The target is the Redoxin domain protein from Chlorobiaceae.

Target sequence: MKKMVFSLKRRVFALLFLGTLAATLFAPTPAAALPLAPEFTAVSLDGKTVASTKLAGKAYIVNFFASWCPPCRAEIPDMVLLQKKYESKGFTFIGVAVNENEPSMRAFITKNGISYPVVMVEERLIKAFSRYIEGGIRAIPTSFVVNSSGRITQVITGGRSKEVFEKIIIDALKKPVTHK

Starting minibinder sequence: MKWILIAALEYGDFRGQVWKPEDSDKYYYGFKDIKTGDIDVDTAKSLDEAKELFKKFVEEKEAQ

Predicted structure:
């Protein structure tokens, strides 16, 4: 009697998957309406009331900024020029000064010829606008573009050129398309 | 030109930010003493230099 010892285990399972190319096609959803800008009221450093109700029918850009912020400082001369060019056409910037001393901000406004309204930040104002940007307002400059229908069309983080802001202002001034 | 936020600095009523334009090898910083309104806005060779300048800005103002 011969004992044969073999311990050969080979099992090759070739699992050939005929891969169906599963293209997950989402049916196109109807375009959602642009979100309404939050309601707000504030008093600018020149003593004027700035309120969403008083801005009805106008385009505006809410710009969160600081006098010590390098990209904010880089864009301000262009914003001053664009304010002068478009304010008679129903546009305004609204500066929201963050982490600022009020006397020093007043001096900065004068020195830089800022002609658009500037308000000192309030918690309710930053909270209201932070809902429209993922993660809240975490950097400056941050700008919220509101069209003449009171809807936020863009949120911009970081500085932009005059040409970019001008295109945004022109688009924000366009009348909305009326739906049947 | 796009600006990139590199750091945000805070100590008491002092604030600082360090930025870099995407097409530049310079670091731009802005420091603020909120109480007095004093600022320092300039360039640095590195983030580490900007942080040391922030410390100096704070120390100089606290010595007043």
């Amino acid at each position: 009697m011969k004992k044969m010892v073999f311990s050969l285990k080979r099992r090759v399972f070739a699992l050939l998957f005929l891969g169906t190319l599963a293209a997950t096609l989402f049916a196109p959803t109807p375009a959602a309406a642009l979100p309404l800008a939050p309601e707000f009221t504030a008093v600018s450093l020149d003593g004027k009331t700035v309120a969403s109700t008083k801005l009805a029918g106008k385009a505006y850009i809410v710009n969160f900024f600081a006098s010590w912020c390098p990209p904010c400082r880089a864009e301000i001369p262009d914003m001053v020029l664009l304010q002068k060019k478009y304010e008679s056409k129903g546009f305004t910037f609204i500066g929201v000064a963050v982490n600022e001393n009020e006397p020093s901000m007043r001096a900065f406004i004068t020195k830089n010829g800022i002609s658009y309204p500037v308000v000192m930040v309030e918690e309710r104002l930053i909270k209201a606008f932070s809902r429209y940007i993922e993660g809240g307002i975490r950097a400056i400059p941050t700008s919220f573009v509101v069209n003449s229908s009171g809807r936020i069309t863009q949120v911009i983080t970081g500085g932009r050129s005059k040409e970019v802001f001008e295109k945004i202002i022109i688009d924000a001034l366009k009348k909305p398309v009326t739906h049947k | 030109m796009k600006w990139i936020l590199i750091a945000a600095l805070e100590y008491g009523d002092f604030r600082g930010q360090v930025w870099k334009p995407e097409d530049s090898d310079k670091y731009y910083y802005g420091f603020k003493d909120i109480k007095t309104g004093d600022i320092d806005v300039d360039t640095a060779k590195s983030l580490d230099e900007a942080k040391e300048l922030f410390k100096k800005f704070v120390e100089e103002k606290e010595a007043q």

The structures and binding effects described here, however plausible, are computed predictions rather than measurements.

## Mutant 1

Binder Val41 rests against target Trp68 and Arg73. Evaluate V41D: better binder, worse binder, or equivalent?

Prediction: Worse binder. The mutant cannot be placed reliably on the target. A charged carboxylate probably suits this spot beside an aromatic ring poorly.

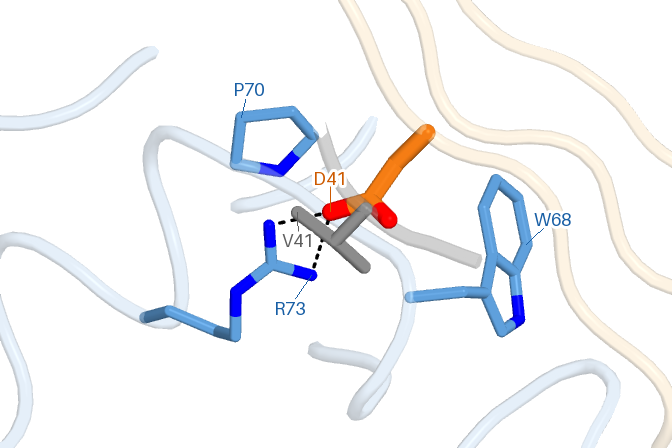
V41D near target Trp68, Pro70 and Arg73, with the old side chain gray, the new one orange and target residues blue. Here and below, any dashes link polar atoms that lie close in one sampled model; the discussion ignores those that don't recur across predictions.

## Mutant 2

Binder Met1 grazes target Gly159, and the backbone of binder Lys35 hydrogen-bonds to target Asn101. Would M1G with K35Q be expected to mature affinity?

Prediction: No, affinity stays flat, and neither mutation is kept. Gly1 makes no lasting contact, while Gln35 retains the bond, presumably because a backbone interaction does not need lysine's side chain.

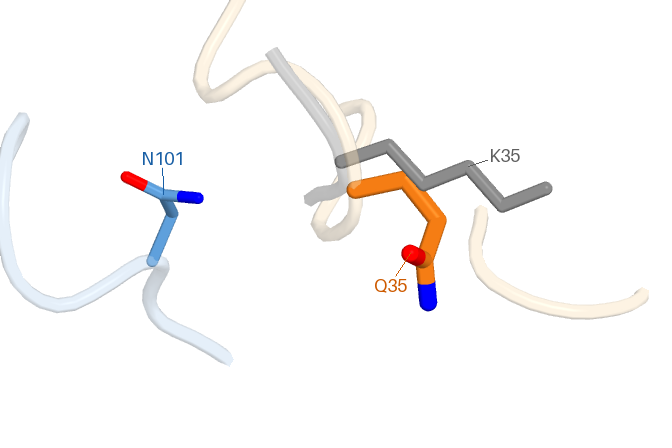
K35Q beside target Asn101.

## Mutant 3

Binder Tyr29 only brushes target Pro70. Is the Y29L mutant a stronger binder?

Prediction: No, it's a weaker binder. Its position on the target becomes uncertain. So slight a contact hardly explains this; the tyrosine may support the binder's own fold.

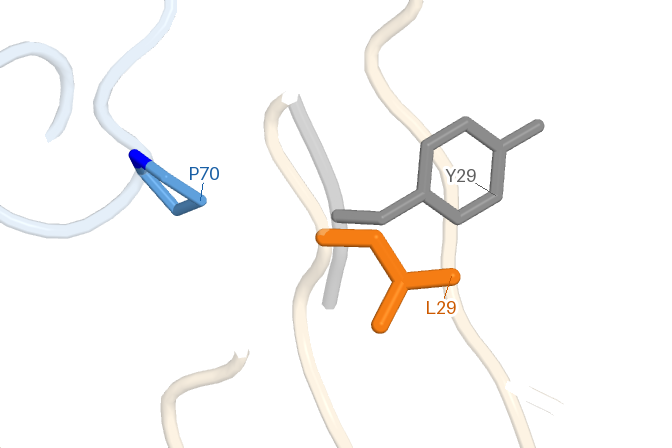
Y29L beside target Pro70.

## Mutant 4

Binder Met1 skims target Gly159, while binder Ile34, in a loop, lies against target Asn99 and makes a backbone hydrogen bond to Asn101. Evaluate M1L with I34Y: better, worse, or equivalent?

Prediction: Worse binder. No dependable binding mode emerges. Tyrosine may be too bulky for the loop, though the two effects cannot be separated.

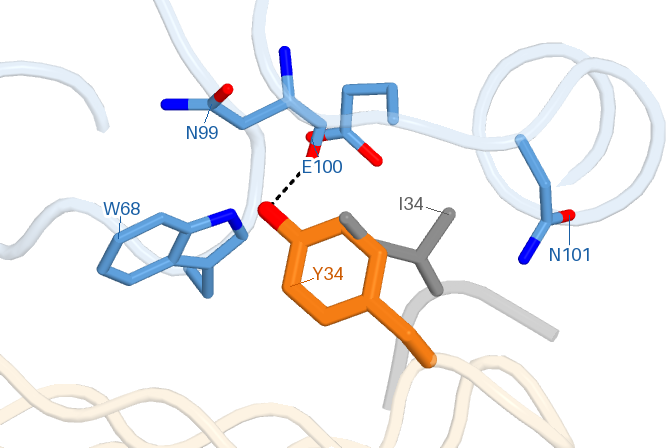
I34Y near target Trp68, Asn99, Glu100 and Asn101.

## Mutant 5

Binder Leu5 lightly contacts target Ala139, as binder Gly30 does target Trp68 and Pro70. Would L5H with G30S be expected to mature affinity?

Prediction: No, the pair erodes affinity. The complex is too uncertain to interpret. Either mutation could be responsible, since each puts a polar group near nonpolar surface.

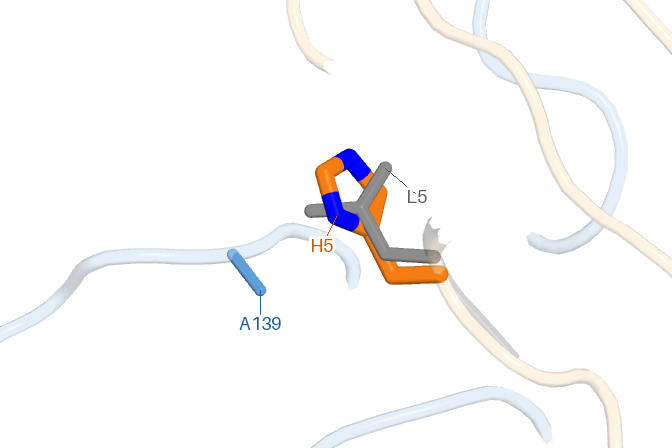
L5H near target Ala139, with the mutant laid onto the parent's pose.

## Mutant 6

Binder Leu5 just reaches target Ala139, and binder Ile39 leans on target Trp68. Is the mutant with L5F and I39F a stronger binder?

Prediction: Yes, stronger, and it becomes the parent sequence. Phe5 settles against Ala139, Phe39 keeps the Trp68 contact, and binder Trp19 gains a hydrogen bond to the backbone of target Ile140. The larger rings plausibly fill the interface better, though neither can be credited alone.

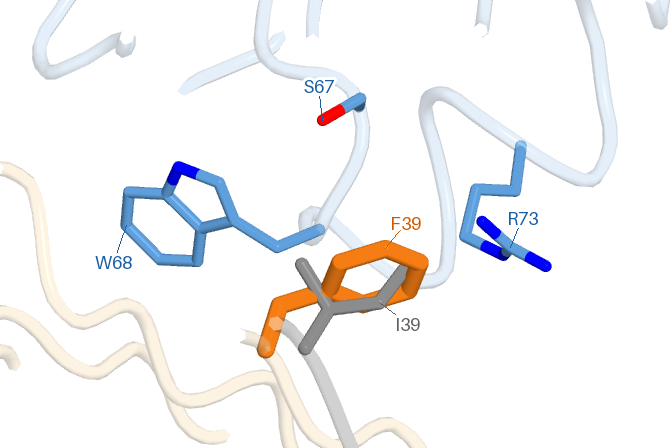
I39F near target Ser67, Trp68 and Arg73.

## Mutant 7

Binder Arg15 lies along target Trp68 and Asn99. Evaluate R15I: better, worse, or equivalent?

Prediction: Worse binder. Ile15 keeps both neighbors, but binder Ile34 loses its hold on target Asn99 and Asn101, and binder Lys32 its hydrogen bond to target Ser104. Binder Lys2 also meets the like-charged target Arg160. These indirect changes may account for the decline.

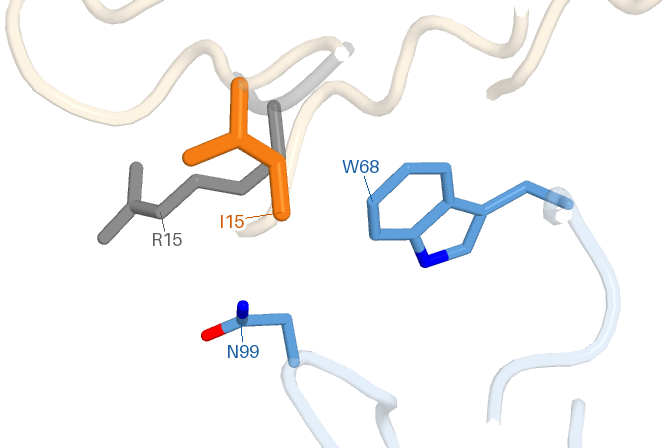
R15I beside target Trp68 and Asn99.

## Mutant 8

Binder Lys35 bonds through its backbone to target Asn101, and binder Gly37 grazes target Asn101 and Ser104. Would K35E with G37E be expected to mature affinity?

Prediction: No, the pair erodes affinity. Glu37 hydrogen-bonds to the Asn101 backbone but sits near target Glu100. Glu35 has no stable contact, and binder Lys32 and Ile34 lose hydrogen bonds. Repulsion between negative charges may unsettle the loop.

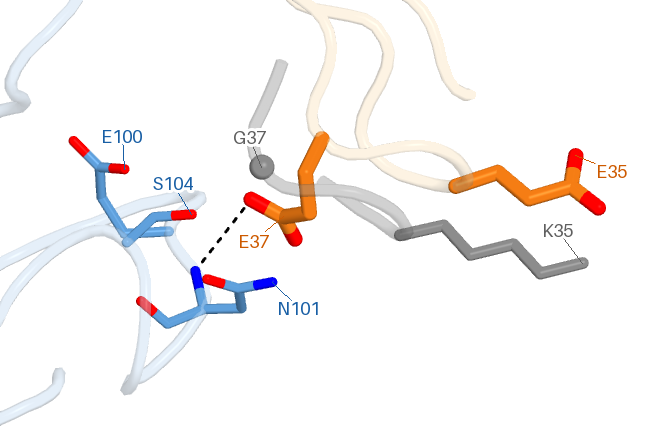
G37E and K35E near target Glu100, Asn101 and Ser104.

## Mutant 9

Binder Arg15 contacts target Trp68 and Asn99, and binder Gln17 contacts target Trp68 and Ile140. Is the mutant with R15I and Q17M a stronger binder?

Prediction: No, it binds about as well, so the parent sequence stays. Both positions keep their partners, and binder Trp19 now reaches Trp68. Since R15I alone fares worse, methionine appears to compensate, perhaps by suiting its nonpolar neighbors.

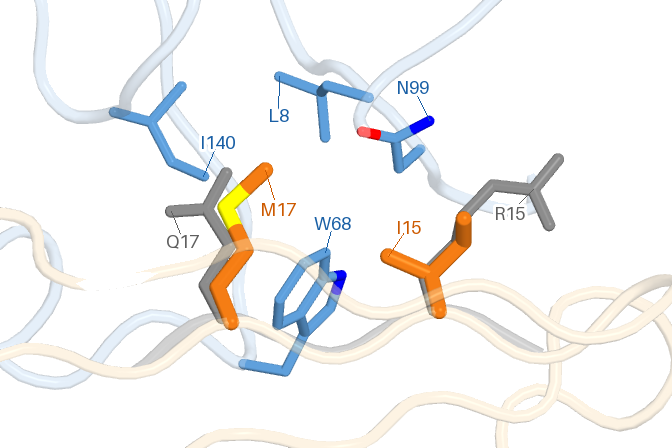
Q17M and R15I near target Leu8, Trp68, Asn99 and Ile140, with the parent laid onto the new pose.

## Mutant 10

Binder Ile34 touches target Asn99 and bonds through its backbone to target Asn101. Evaluate I34Q: better, worse, or equivalent?

Prediction: A far worse binder. Gln34 still meets Asn99, but the backbone bond disappears, as does the bond from binder Lys32 to target Ser104. Branched, nonpolar isoleucine may hold this loop in shape.

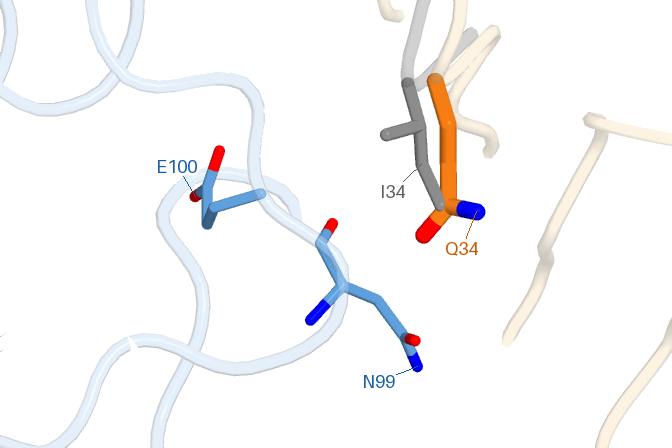
I34Q beside target Asn99 and Glu100.

## Mutant 11

Binder Gly30 makes glancing contact with target Trp68 and Pro70. Would G30A be expected to mature affinity?

Prediction: No, it erodes affinity. Ala30 presses on Trp68 and the binder shifts. Contacts form with target Thr157 and Gly159, but binder Arg15 leaves target Trp68 and Asn99, and binder Lys32 loses its salt bridge to target Glu100. Apparently even a methyl group crowds this spot.

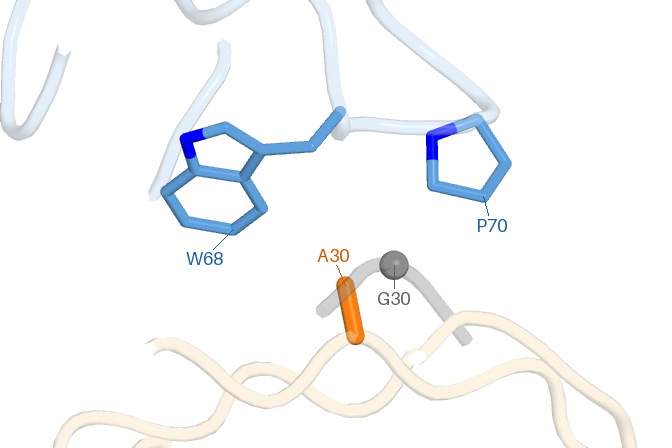
G30A beside target Trp68 and Pro70.

## Mutant 12

Binder Tyr29 sits at the fringe of target Pro70. Is the Y29E mutant a stronger binder?

Prediction: No, it's a much weaker binder. Glu29 has the same faint contact, so the interface offers no clear explanation. As with Y29L, losing the ring may disturb the binder's fold.

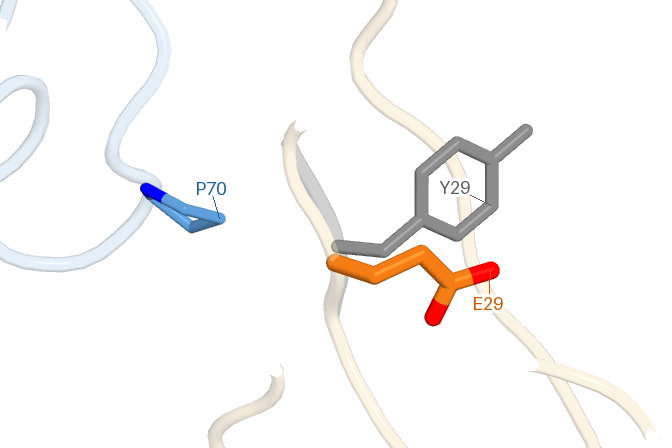
Y29E beside target Pro70.

## Mutant 13

Binder Lys32 lies against target Trp68, forms a salt bridge with Glu100 and hydrogen-bonds to Ser104. Binder Thr36 brushes target Asn101. Evaluate K32M with T36S: better, worse, or equivalent?

Prediction: A far better binder, and the new parent sequence. Met32 nestles against Trp68 and Asn101, while Ser36 remains peripheral. New hydrogen bonds join binder Arg15 to target Asn99, binder Gln17 to the target Ile140 backbone, and the binder Gly37 backbone to target Ser104. An uncharged chain beside Trp68 may be worth more than the salt bridge, although neither mutation is tested alone.

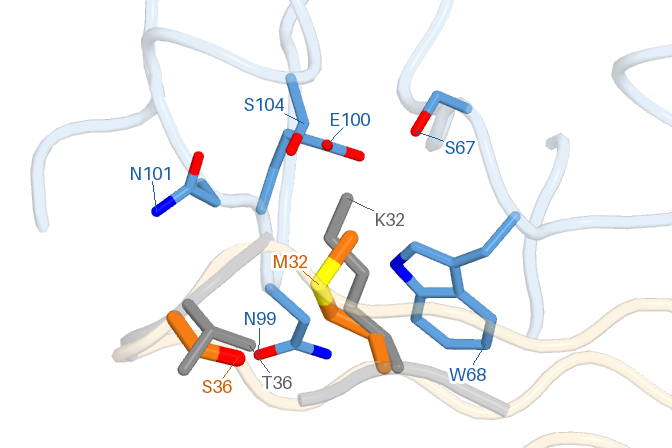
K32M and T36S near target Trp68, Glu100, Asn101 and Ser104.

## Mutant 14

Binder Val41 contacts target Trp68 and Arg73. Would V41I be expected to mature affinity?

Prediction: Yes, it matures affinity and joins the parent sequence. Ile41 keeps both contacts and adds target Pro70. Binder Trp19 trades packing against target Ala139 and Ile140 for Trp68 and Cys69. The extra carbon probably fills a nonpolar gap, consistent with aspartate's poor showing here.

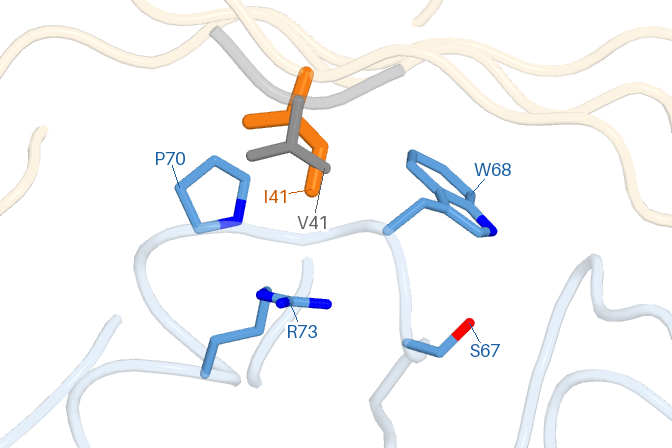
V41I near target Ser67, Trp68, Pro70 and Arg73.

## Mutant 15

The backbone of binder Gly37 hydrogen-bonds to target Ser104, and binder Phe39 rests on target Trp68. Is the mutant with G37K and F39L a stronger binder?

Prediction: No, it's a much weaker binder. Lys37 meets target Asn101 and Pro103 but lacks the Ser104 bond, and Leu39 scarcely reaches target Ser67 and Trp68. Either loss could explain the drop.

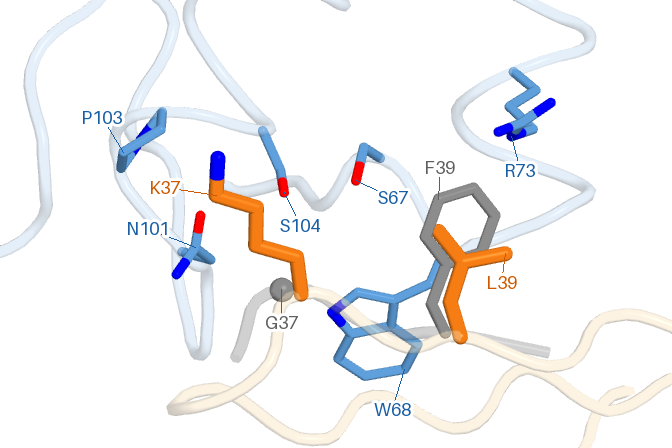
G37K and F39L near target Ser67, Trp68, Asn101, Pro103 and Ser104.

## What the target wants

The best design carries L5F, K32M, T36S, I39F and V41I. It is predicted to bind far better than the starting sequence, and its interface is modelled with confidence.

Final sequence: MKWIFIAALEYGDFRGQVWKPEDSDKYYYGFMDIKSGDFDIDTAKSLDEAKELFKKFVEEKEAQ

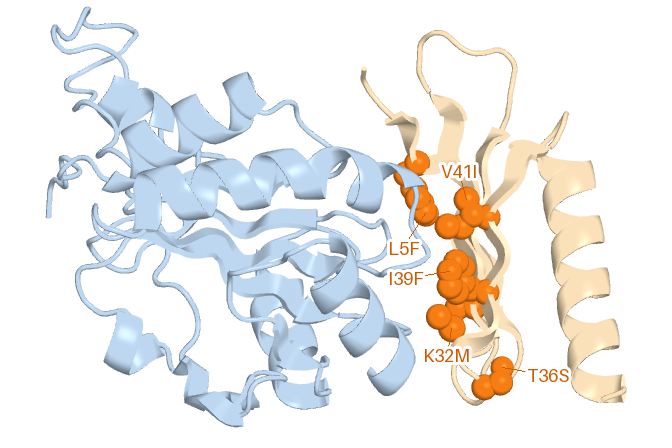
The final complex, with the target pale blue, the binder pale orange and side chains that differ from the start as orange spheres.

The predictions favor a largely nonpolar surface around target Trp68, Pro70 and Pro71. Binder Met32, Phe39 and Ile41 gather around the tryptophan, binder Trp3 and Trp19 cover the prolines, and binder Phe5 meets target Ala139. Hydrogen bonds complete the fit: binder Arg15 reaches target Asn99, binder Gln17 the target backbone at Arg138 and Ile140, and the binder backbone at positions 34, 35 and 37 engages target Asn101 and Ser104.

On the binder, the predictions also favor keeping aromatic Tyr29, tiny Gly30 and branched Ile34, and probably Gly37, which is only ever changed alongside another residue. They argue against a negative charge at position 41, isoleucine at position 15 on its own and, more tentatively, acidic side chains near target Glu100.